Substitutions in a nanobody designed against holo-[acyl-carrier-protein] synthase

An asparagine on a β-strand, flanked by hydrophobic side chains and glutamates, marked the binding site on holo-[acyl-carrier-protein] synthase from Clostridiales bacterium UBA8960. The binder was a nanobody of 124 residues, numbered sequentially rather than by an antibody scheme. All structures and effects on binding were computed, and none was tested experimentally.

Target sequence: MFEEKGNNLQTIAGNFAAKEAISKSLGLGIRGYNFKDIEILRNSLGKPIVNTYNNLEQICIQYSVLEIKVSISHSDNYAVANAITITT

Starting nanobody: QVQLVESGGGLVQAGGSLRLSCAASRRISGVRNMAWFRQAPGKEREFVAKIRIDLNITTYGDSVKGRFTISRDNAEYLVYLQMDSLKPEDTAVYYCAASRINVFVLEPEDVDYWGQGTQVTVSS

This is the structural model for those sequences.
């Protein structure tokens, strides 16, 4: 489960959508990690930053993943996220 | 508390070479990128070079590509910047930087630790 401040439904939905998009961007052949291995942070300008941890970090190193970019959009009743995995 | 300490700056003639070193005062948990930035008087801090620690992948600013080489020592928290074919335009204070986030293009806002800087002066 997420360890972030605030737990209103939009924030929880946005984080969930983001982690789903990140998982899809990593591809079908990448396994053996869970959602707690993904952290979504914000830099000082509010840009979302994706860090990976534990087993997922090792998998990303193995596949030469340079960065995972994510965007998160909210509407009244939905959250939508997109992610792109950048490799060498 | 982490401190980054640069060394190797100085005065050199155009066409010459310098090697900068950056040492961390202690092990930095979670550092993912080490980098060099530079700042000339009256200008903004400019990206020079970055190395992604776990992948050993390097990137360079357009103005230094082909002339500068970033590298690291596997046994220590040491990062080097070999600067060849120096030009007067390379004159600046050079800063070592460390970041704990996964980004390919490192911006100053993404940096967690800065060194104090070392002066490089290239005379014509």
């Amino acid at each position: 489960m997420f360890e972030e401040k605030g737990n209103n439904l939009q924030t929880i939905a946005g984080n969930f959508a983001a982690k789903e998009a990140i998982s899809k961007s990593l591809g079908l052949g990448i396994r053996g990690y869970n959602f707690k291995d993904i952290e979504i942070l914000r830099n000082s300008l509010g840009k979302p930053i994706v860090n990976t941890y534990n087993n997922l970090e090792q998998i990303c190193i193995q596949y030469s993943v340079l960065e995972i970019k994510v965007s998160i959009s909210h509407s009244d009743n939905y959250a939508v996220a997109n992610a792109i995995t950048i490799t060498t | 508390q982490v401190q980054l300490v640069e060394s190797g700056g100085g005065l050199v003639q155009a066409g010459g070479s310098l090697r900068l070193s950056c040492a961390a005062s202690r092990r930095i948990s979670g550092v993912r990128n080490m980098a060099w930035f530079r700042q000339a008087p009256g200008k903004e801090r400019e990206f020079v070079a970055k190395i992604r620690i776990d992948l050993n992948i390097t990137t360079y600013g357009d103005s230094v590509k082909g002339r500068f080489t970033i590298s690291r020592d596997n046994a220590e928290y040491l990062v080097y910047l070999q600067m060849d074919s120096l030009k007067p335009e390379d004159t600046a204070v050079y800063y070592c930087a460390a970041s704990r986030i996964n980004v390919f293009v490192l911006e100053p806002e993404d940096v967690d630790y800065w060194g104090q800087g070392t002066q490089v002066t290239v005379s014509s």

In the starting model, the binder's CDR3 lay against target Ile49, Asn51 and Glu67, its CDR2 met target Ile61 and Leu66, and its CDR1 reached target Glu57. Each variant was made from, and compared with, the best design up to that point, called the template.

The first variant carried threonine in place of Ile53 in CDR2, with tyrosine in place of Ile101 and asparagine in place of Phe104 in CDR3. Ile53 had no stable contact, Ile101 rested on target Ile49, and Phe104 met target Leu66 while its backbone bonded to target Glu67. The predicted effect was stronger binding, and this variant became the template. Tyr101 spanned target Leu41, Asn43 and Ile49 and hydrogen-bonded to the backbone of target Arg42. Asn104 kept the backbone bond, binder Arg52 settled against target Leu66, and Thr53 stayed clear. The tyrosine's reach plausibly helped, although it was not isolated here.

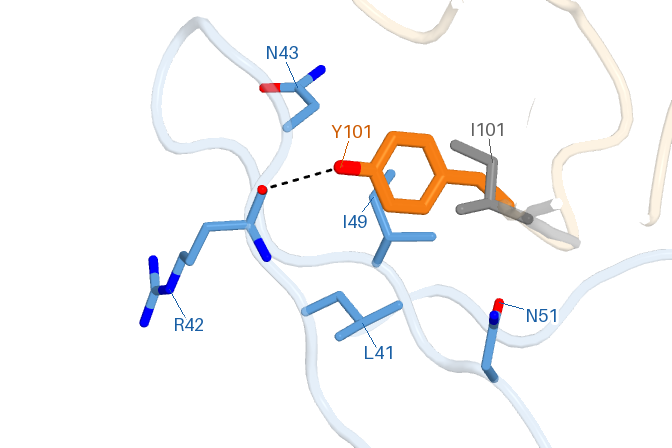
Tyrosine in place of Ile101 near target Leu41, Arg42, Asn43 and Ile49, with the old side chain gray, the new one orange and target residues blue. The close-ups each come from a single predicted structure, whose polar contacts are dashed; only those that persist from model to model count as bonds in the text.

The next variant had leucine in place of Asn102, whose backbone bonded to target Asn51. The modeled complex suggested much looser binding than with the template. No reliable pose emerged, and the contacts did not explain the loss, since leucine can make the same backbone bond.

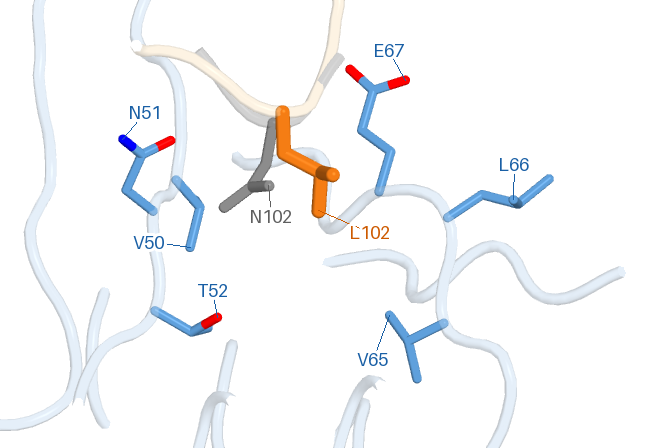
Leucine in place of Asn102, overlaid on the template's pose near target Val50, Asn51 and Leu66.

Isoleucine in place of Tyr101 and phenylalanine in place of Asn104 restored the starting residues facing target Ile49 and Glu67. The model estimated that binding was greatly diminished. It could not place the binder with confidence. Because Thr53 remained, the earlier gain appeared to require Tyr101, Asn104 or both.

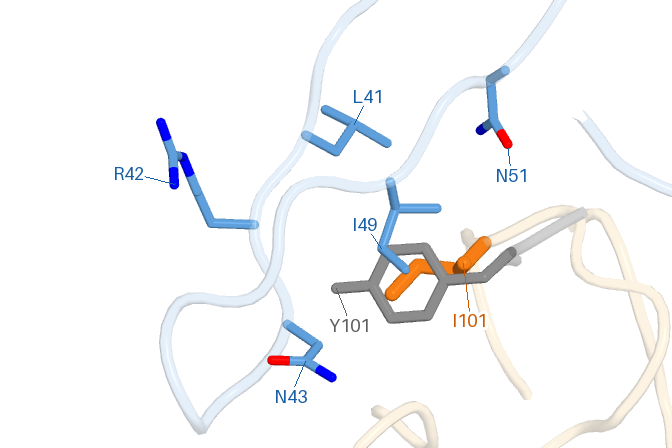
Isoleucine in place of Tyr101 beside target Leu41, Asn43 and Ile49.

Another variant combined leucine in place of both Tyr101 and Asn102 with aspartate in place of Asn104, altering the stretch that touched target Ile49, Asn51 and Glu67. The binder was predicted to bind about as before, and the template was kept. Leu101 still covered target Leu41, Asn43 and Ile49, Leu102 only grazed the surface, and Asp104 brought a negative charge close to target Glu67. Binder Arg100 gained a salt bridge to target Glu39 and binder Asp110 bonded to target Ser44, while binder Val103 and Glu109 lost contacts. These gains and losses may have cancelled.

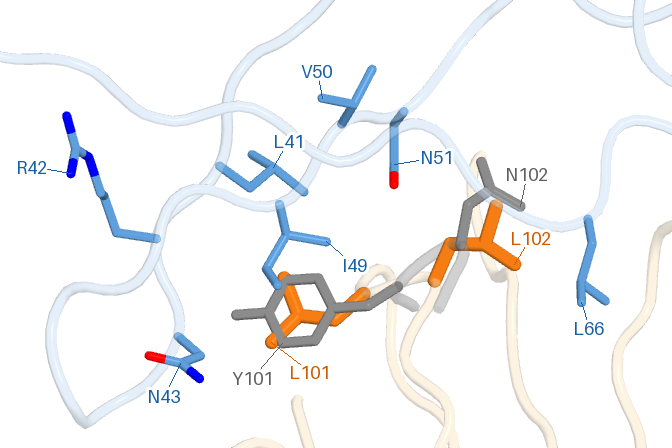
Leucine in place of both Tyr101 and Asn102 beside target Leu41, Asn43, Ile49 and Asn51.

Lysine in place of Val103, glutamine in place of Glu109 and lysine in place of Asp110 followed, all in CDR3. Val103 had lain against target Ile49 and Glu67, Glu109 had held target Ser44 and Leu45, and Asp110 had bonded to target Asn43. The predicted effect was far weaker binding. The pose was uncertain, but a charge beside a hydrophobic residue or the loss of a hydrogen-bond acceptor could have been responsible.

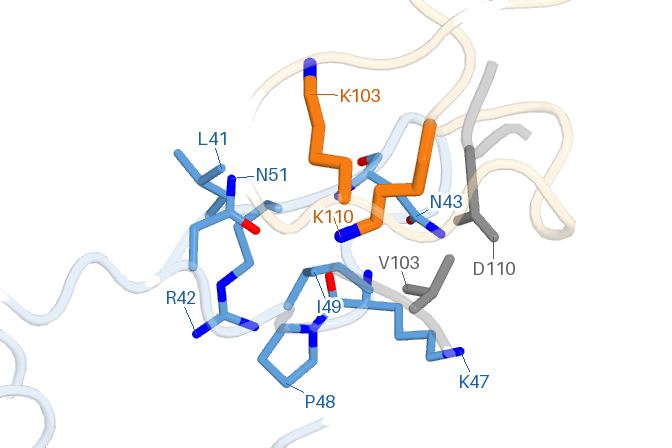
Lysine in place of both Val103 and Asp110, overlaid on the template's pose near target Asn43, Lys47 and Ile49.

Threonine in place of Tyr101 changed only the residue spanning target Leu41, Asn43 and Ile49. The modeled complex suggested that this loosened binding. Thr101 reached only target Ile49 and lacked the bond to the target Arg42 backbone, implying that this patch rewarded a side chain long enough to cover it.

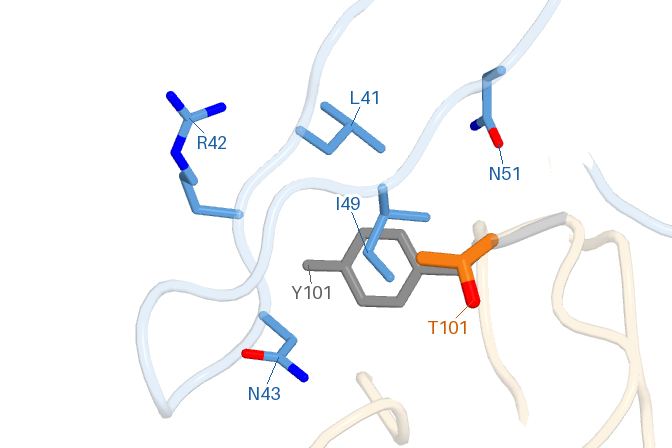
Threonine in place of Tyr101 beside target Leu41, Arg42, Asn43 and Ile49.

The next variant had aspartate in place of Asn56, isoleucine in place of Tyr101 and aspartate in place of Asn104. Asn56, in CDR2, had no lasting contact, whereas Tyr101 covered the patch around target Ile49 and Asn104 met target Glu67. The model estimated sharply diminished binding. No dependable pose was found. Reduced coverage at position 101 and added negative charge near the target's glutamates were both possible causes.

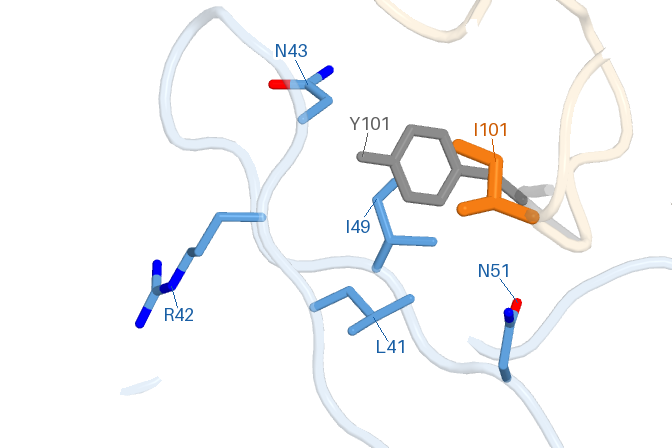
Isoleucine in place of Tyr101 near target Leu41, Ile49 and Asn51.

Asparagine in place of Arg32 was combined with serine in place of Arg100 and asparagine in place of Val105. Arg32, in CDR1, had formed a salt bridge with target Glu57 and bonded to the backbone of target Thr52. The Arg100 backbone had bonded to target Asn51, and Val105 had brushed target Glu67. The binder was now expected to bind far less readily. Its placement was unresolved, and the lost salt bridge was a plausible cause that could not be separated from the other changes.

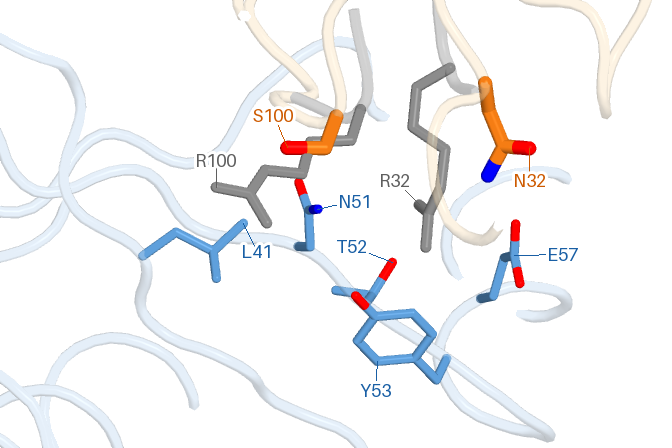
Asparagine in place of Arg32 and serine in place of Arg100 near target Asn51, Thr52 and Glu57.

Histidine in place of Val103 and arginine in place of Val105 enlarged two residues near target Glu67, the first of which also touched target Ile49. The computed effect was much weaker binding. No trustworthy pose resulted. Histidine may have been too bulky or polar for the valine's space, and any attraction between arginine and the glutamate apparently did not compensate.

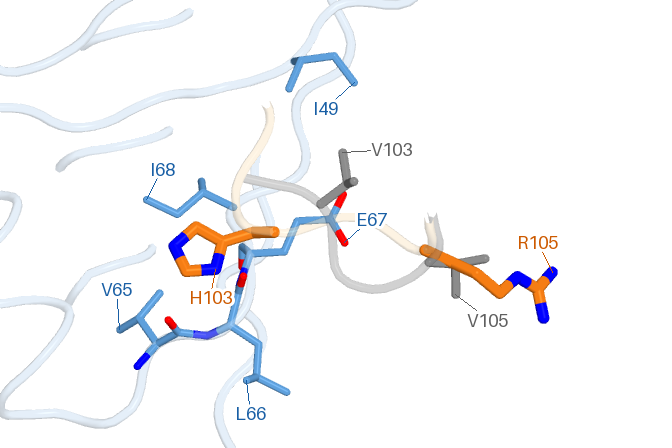
Histidine in place of Val103 and arginine in place of Val105, overlaid on the template's pose near target Ile49 and Glu67.

Tyrosine in place of Arg100 altered a residue that met target Asn51 through its backbone. Modeling suggested far looser binding. The complex was poorly defined, and the backbone contact offered no explanation. The arginine may have supported the loop's shape or complemented nearby negative charge on the target.

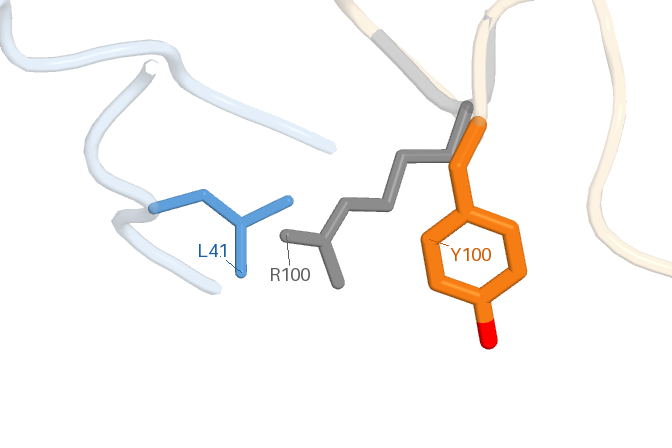
Tyrosine in place of Arg100, overlaid on the template's pose near target Leu41.

Leucine in place of Asn102 was then paired with valine in place of Glu109. The old residues had made backbone bonds to target Asn51 and Ser44, respectively, and Glu109 had leaned on target Leu45. The model estimated a large loss of binding. It gave no secure pose. Because the leucine alone had also fared badly on this template, the valine's effect could not be judged.

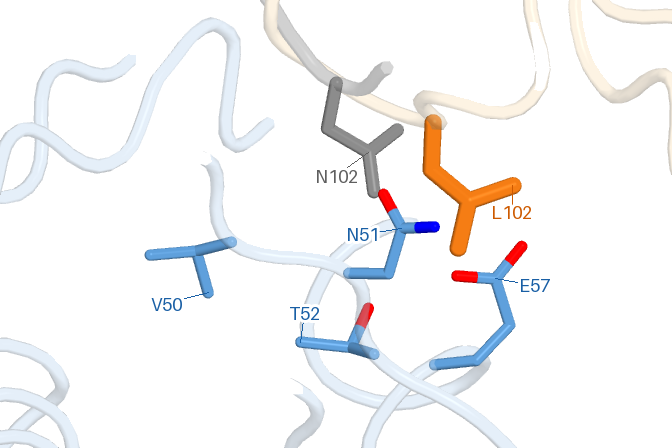
Leucine in place of Asn102 beside target Val50, Asn51, Thr52 and Glu57.

Glutamate in place of Arg32, isoleucine in place of Asn102 and lysine in place of Glu109 changed the partners of target Glu57, Asn51 and Leu45, respectively. The binder was predicted to bind much less readily. New contacts could not be assigned, although turning a salt bridge into a pair of like charges would be expected to contribute.

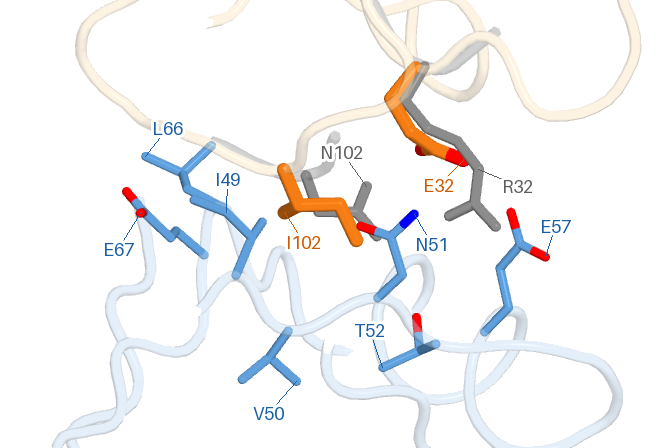
Isoleucine in place of Asn102 and glutamate in place of Arg32, overlaid on the template's pose near target Asn51, Thr52 and Glu57.

In CDR2, glutamate in place of Leu55 changed a residue that rested on Ile61 in a target helix. The predicted effect was far weaker binding. The binder found no convincing position. This single substitution pointed to a need for nonpolar contact, since a carboxylate would shed water against isoleucine without gaining a polar partner.

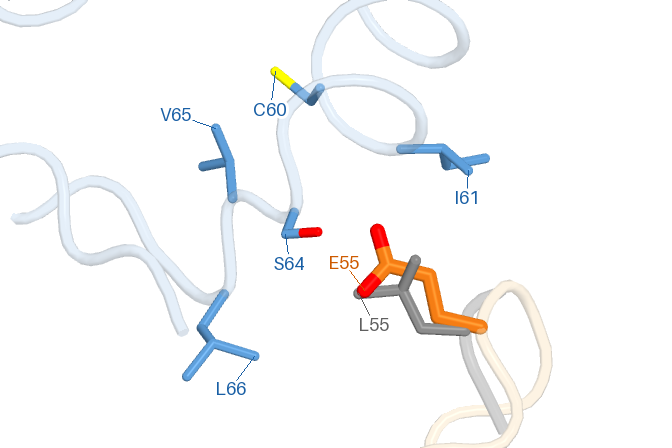
Glutamate in place of Leu55, overlaid on the template's pose near target Ile61, Ser64 and Leu66.

Glycine in place of Arg32 came with lysine in place of Glu109. The arginine had engaged target Thr52 and Glu57, and the glutamate target Ser44 and Leu45. Modeling suggested that binding loosened greatly. The pose was undetermined, and either the missing salt bridge or the charge reversal beside the target loop might have accounted for the loss.

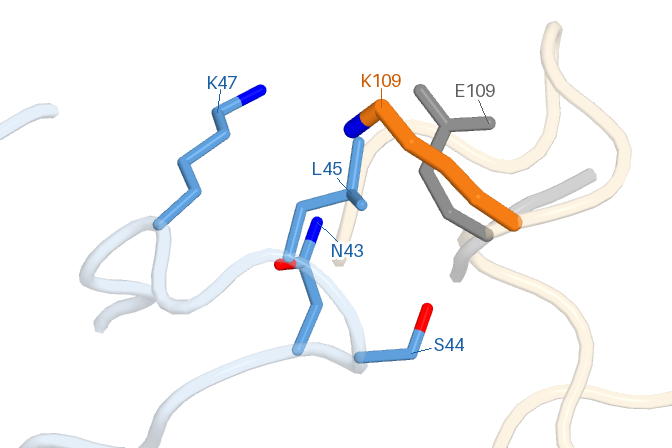
Lysine in place of Glu109, overlaid on the template's pose near target Ser44, Leu45 and Lys47.

Lysine in place of Arg32 and threonine in place of Asn102 altered the residues contacting target Thr52, Glu57 and Asn51. The model estimated that binding was diminished. The pose was again unreliable, but the loss was smaller than in the earlier variants lacking Arg32. Keeping the positive charge may have helped, although the accompanying substitutions differed.

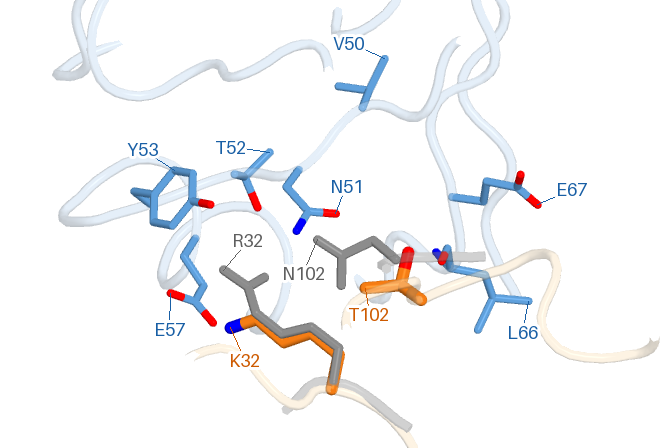
Threonine in place of Asn102 and lysine in place of Arg32, overlaid on the template's pose near target Asn51, Thr52 and Glu57.

Tyrosine in place of Ile57 changed a CDR2 residue in light contact with target Leu66 and Thr88. The binder was now predicted to bind more readily, and this variant became the template. Tyr57 lay firmly against both target residues, while binder Arg52 no longer packed against target Leu66 but kept its hydrogen bond to that backbone. The broad ring probably covered surface that isoleucine had hardly reached.

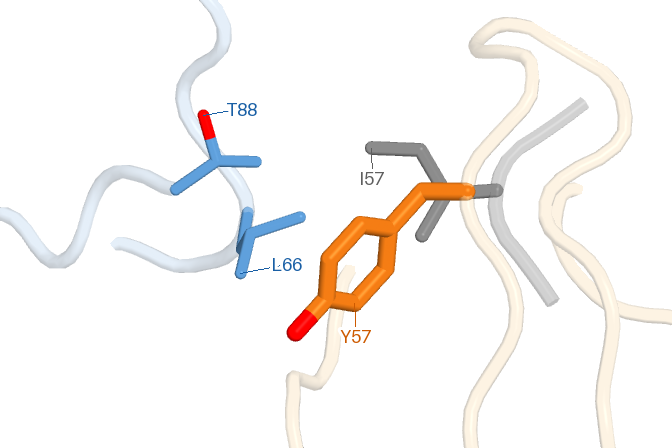
Tyrosine in place of Ile57 beside target Leu66 and Thr88.

On this template, lysine in place of Gly30 was combined with leucine in place of Asn102. Gly30, in CDR1, had no persistent contact, and the Asn102 backbone bonded to target Asn51. The computed effect was stronger binding, and both substitutions were carried forward. Leu102 kept the backbone bond and also packed against target Asn51, while Lys30 made no stable contact. The same leucine had been strongly unfavorable alone, so its effect seemed to depend on Lys30, Tyr57 or both. The contacts did not reveal why.

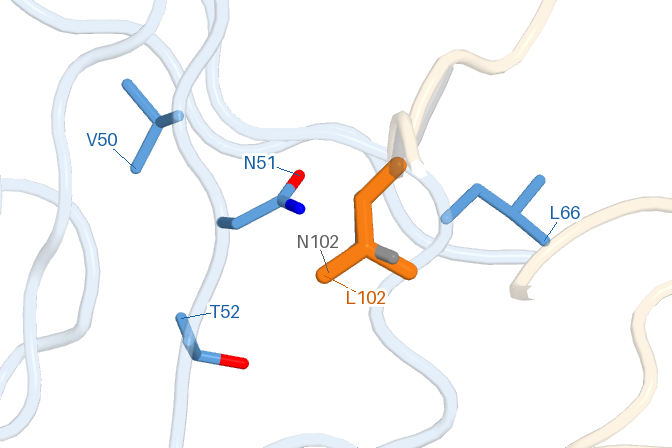
Leucine in place of Asn102 beside target Val50, Asn51, Thr52 and Leu66.

Glutamine in place of Arg32, tyrosine in place of Arg52 and asparagine in place of Tyr57 were introduced together. Arg32 had held target Thr52 and Glu57, Arg52 had bonded to the target Leu66 backbone, and Tyr57 had covered target Leu66 and Thr88. Modeling suggested much looser binding, and the template was kept. No clear pose remained. The loss probably reflected the removal of side-chain contacts in CDR1 and CDR2 at once, with each substitution's share unknown.

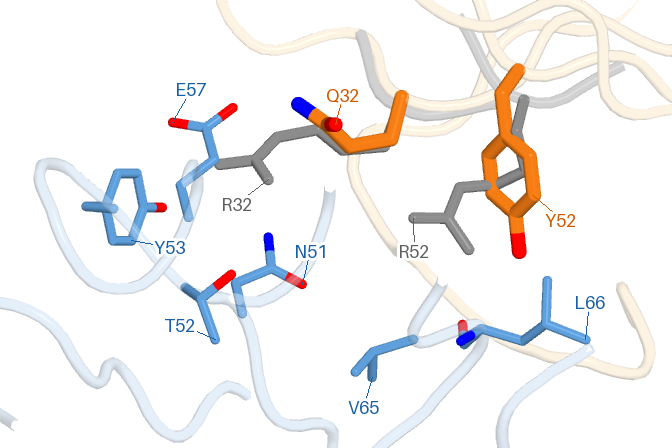
Glutamine in place of Arg32 and tyrosine in place of Arg52, overlaid on the template's pose near target Thr52, Glu57 and Leu66.

The best design overall carried Lys30, Thr53, Tyr57, Tyr101, Leu102 and Asn104. It was predicted to bind far better than the starting nanobody, with moderate confidence in the modeled interface.

Final nanobody: QVQLVESGGGLVQAGGSLRLSCAASRRISKVRNMAWFRQAPGKEREFVAKIRTDLNYTTYGDSVKGRFTISRDNAEYLVYLQMDSLKPEDTAVYYCAASRYLVNVLEPEDVDYWGQGTQVTVSS

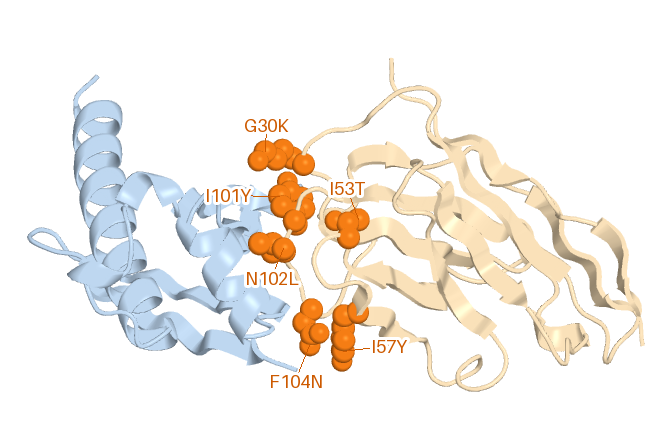
The final complex, with the target pale blue, the binder pale orange and side chains that differ from the start as orange spheres.

The predictions favored a binder whose CDR3 backbone bonded to target Asn51 and Glu67, with large side chains covering the hydrophobic patches on either side. Tyrosine at binder position 101 suited target Leu41, Asn43 and Ile49, and tyrosine at binder position 57 suited target Leu66 and Thr88. Single substitutions also supported keeping binder Arg100 and a nonpolar Leu55 against target Ile61. Combined substitutions gave less direct support to binder Arg32 opposite target Glu57, Arg52 at the target Leu66 backbone, a small hydrophobic Val103, a neutral Asn104, and Glu109 and Asp110 along target Asn43 to Leu45.

The predictions disfavored a short side chain at binder position 101, a negative charge at 55 and tyrosine at 100, along with every variant that replaced Arg32 or put a larger polar residue at 103. Leucine at binder position 102 was favored only alongside Lys30 and Tyr57, and would need reassessment in any other background.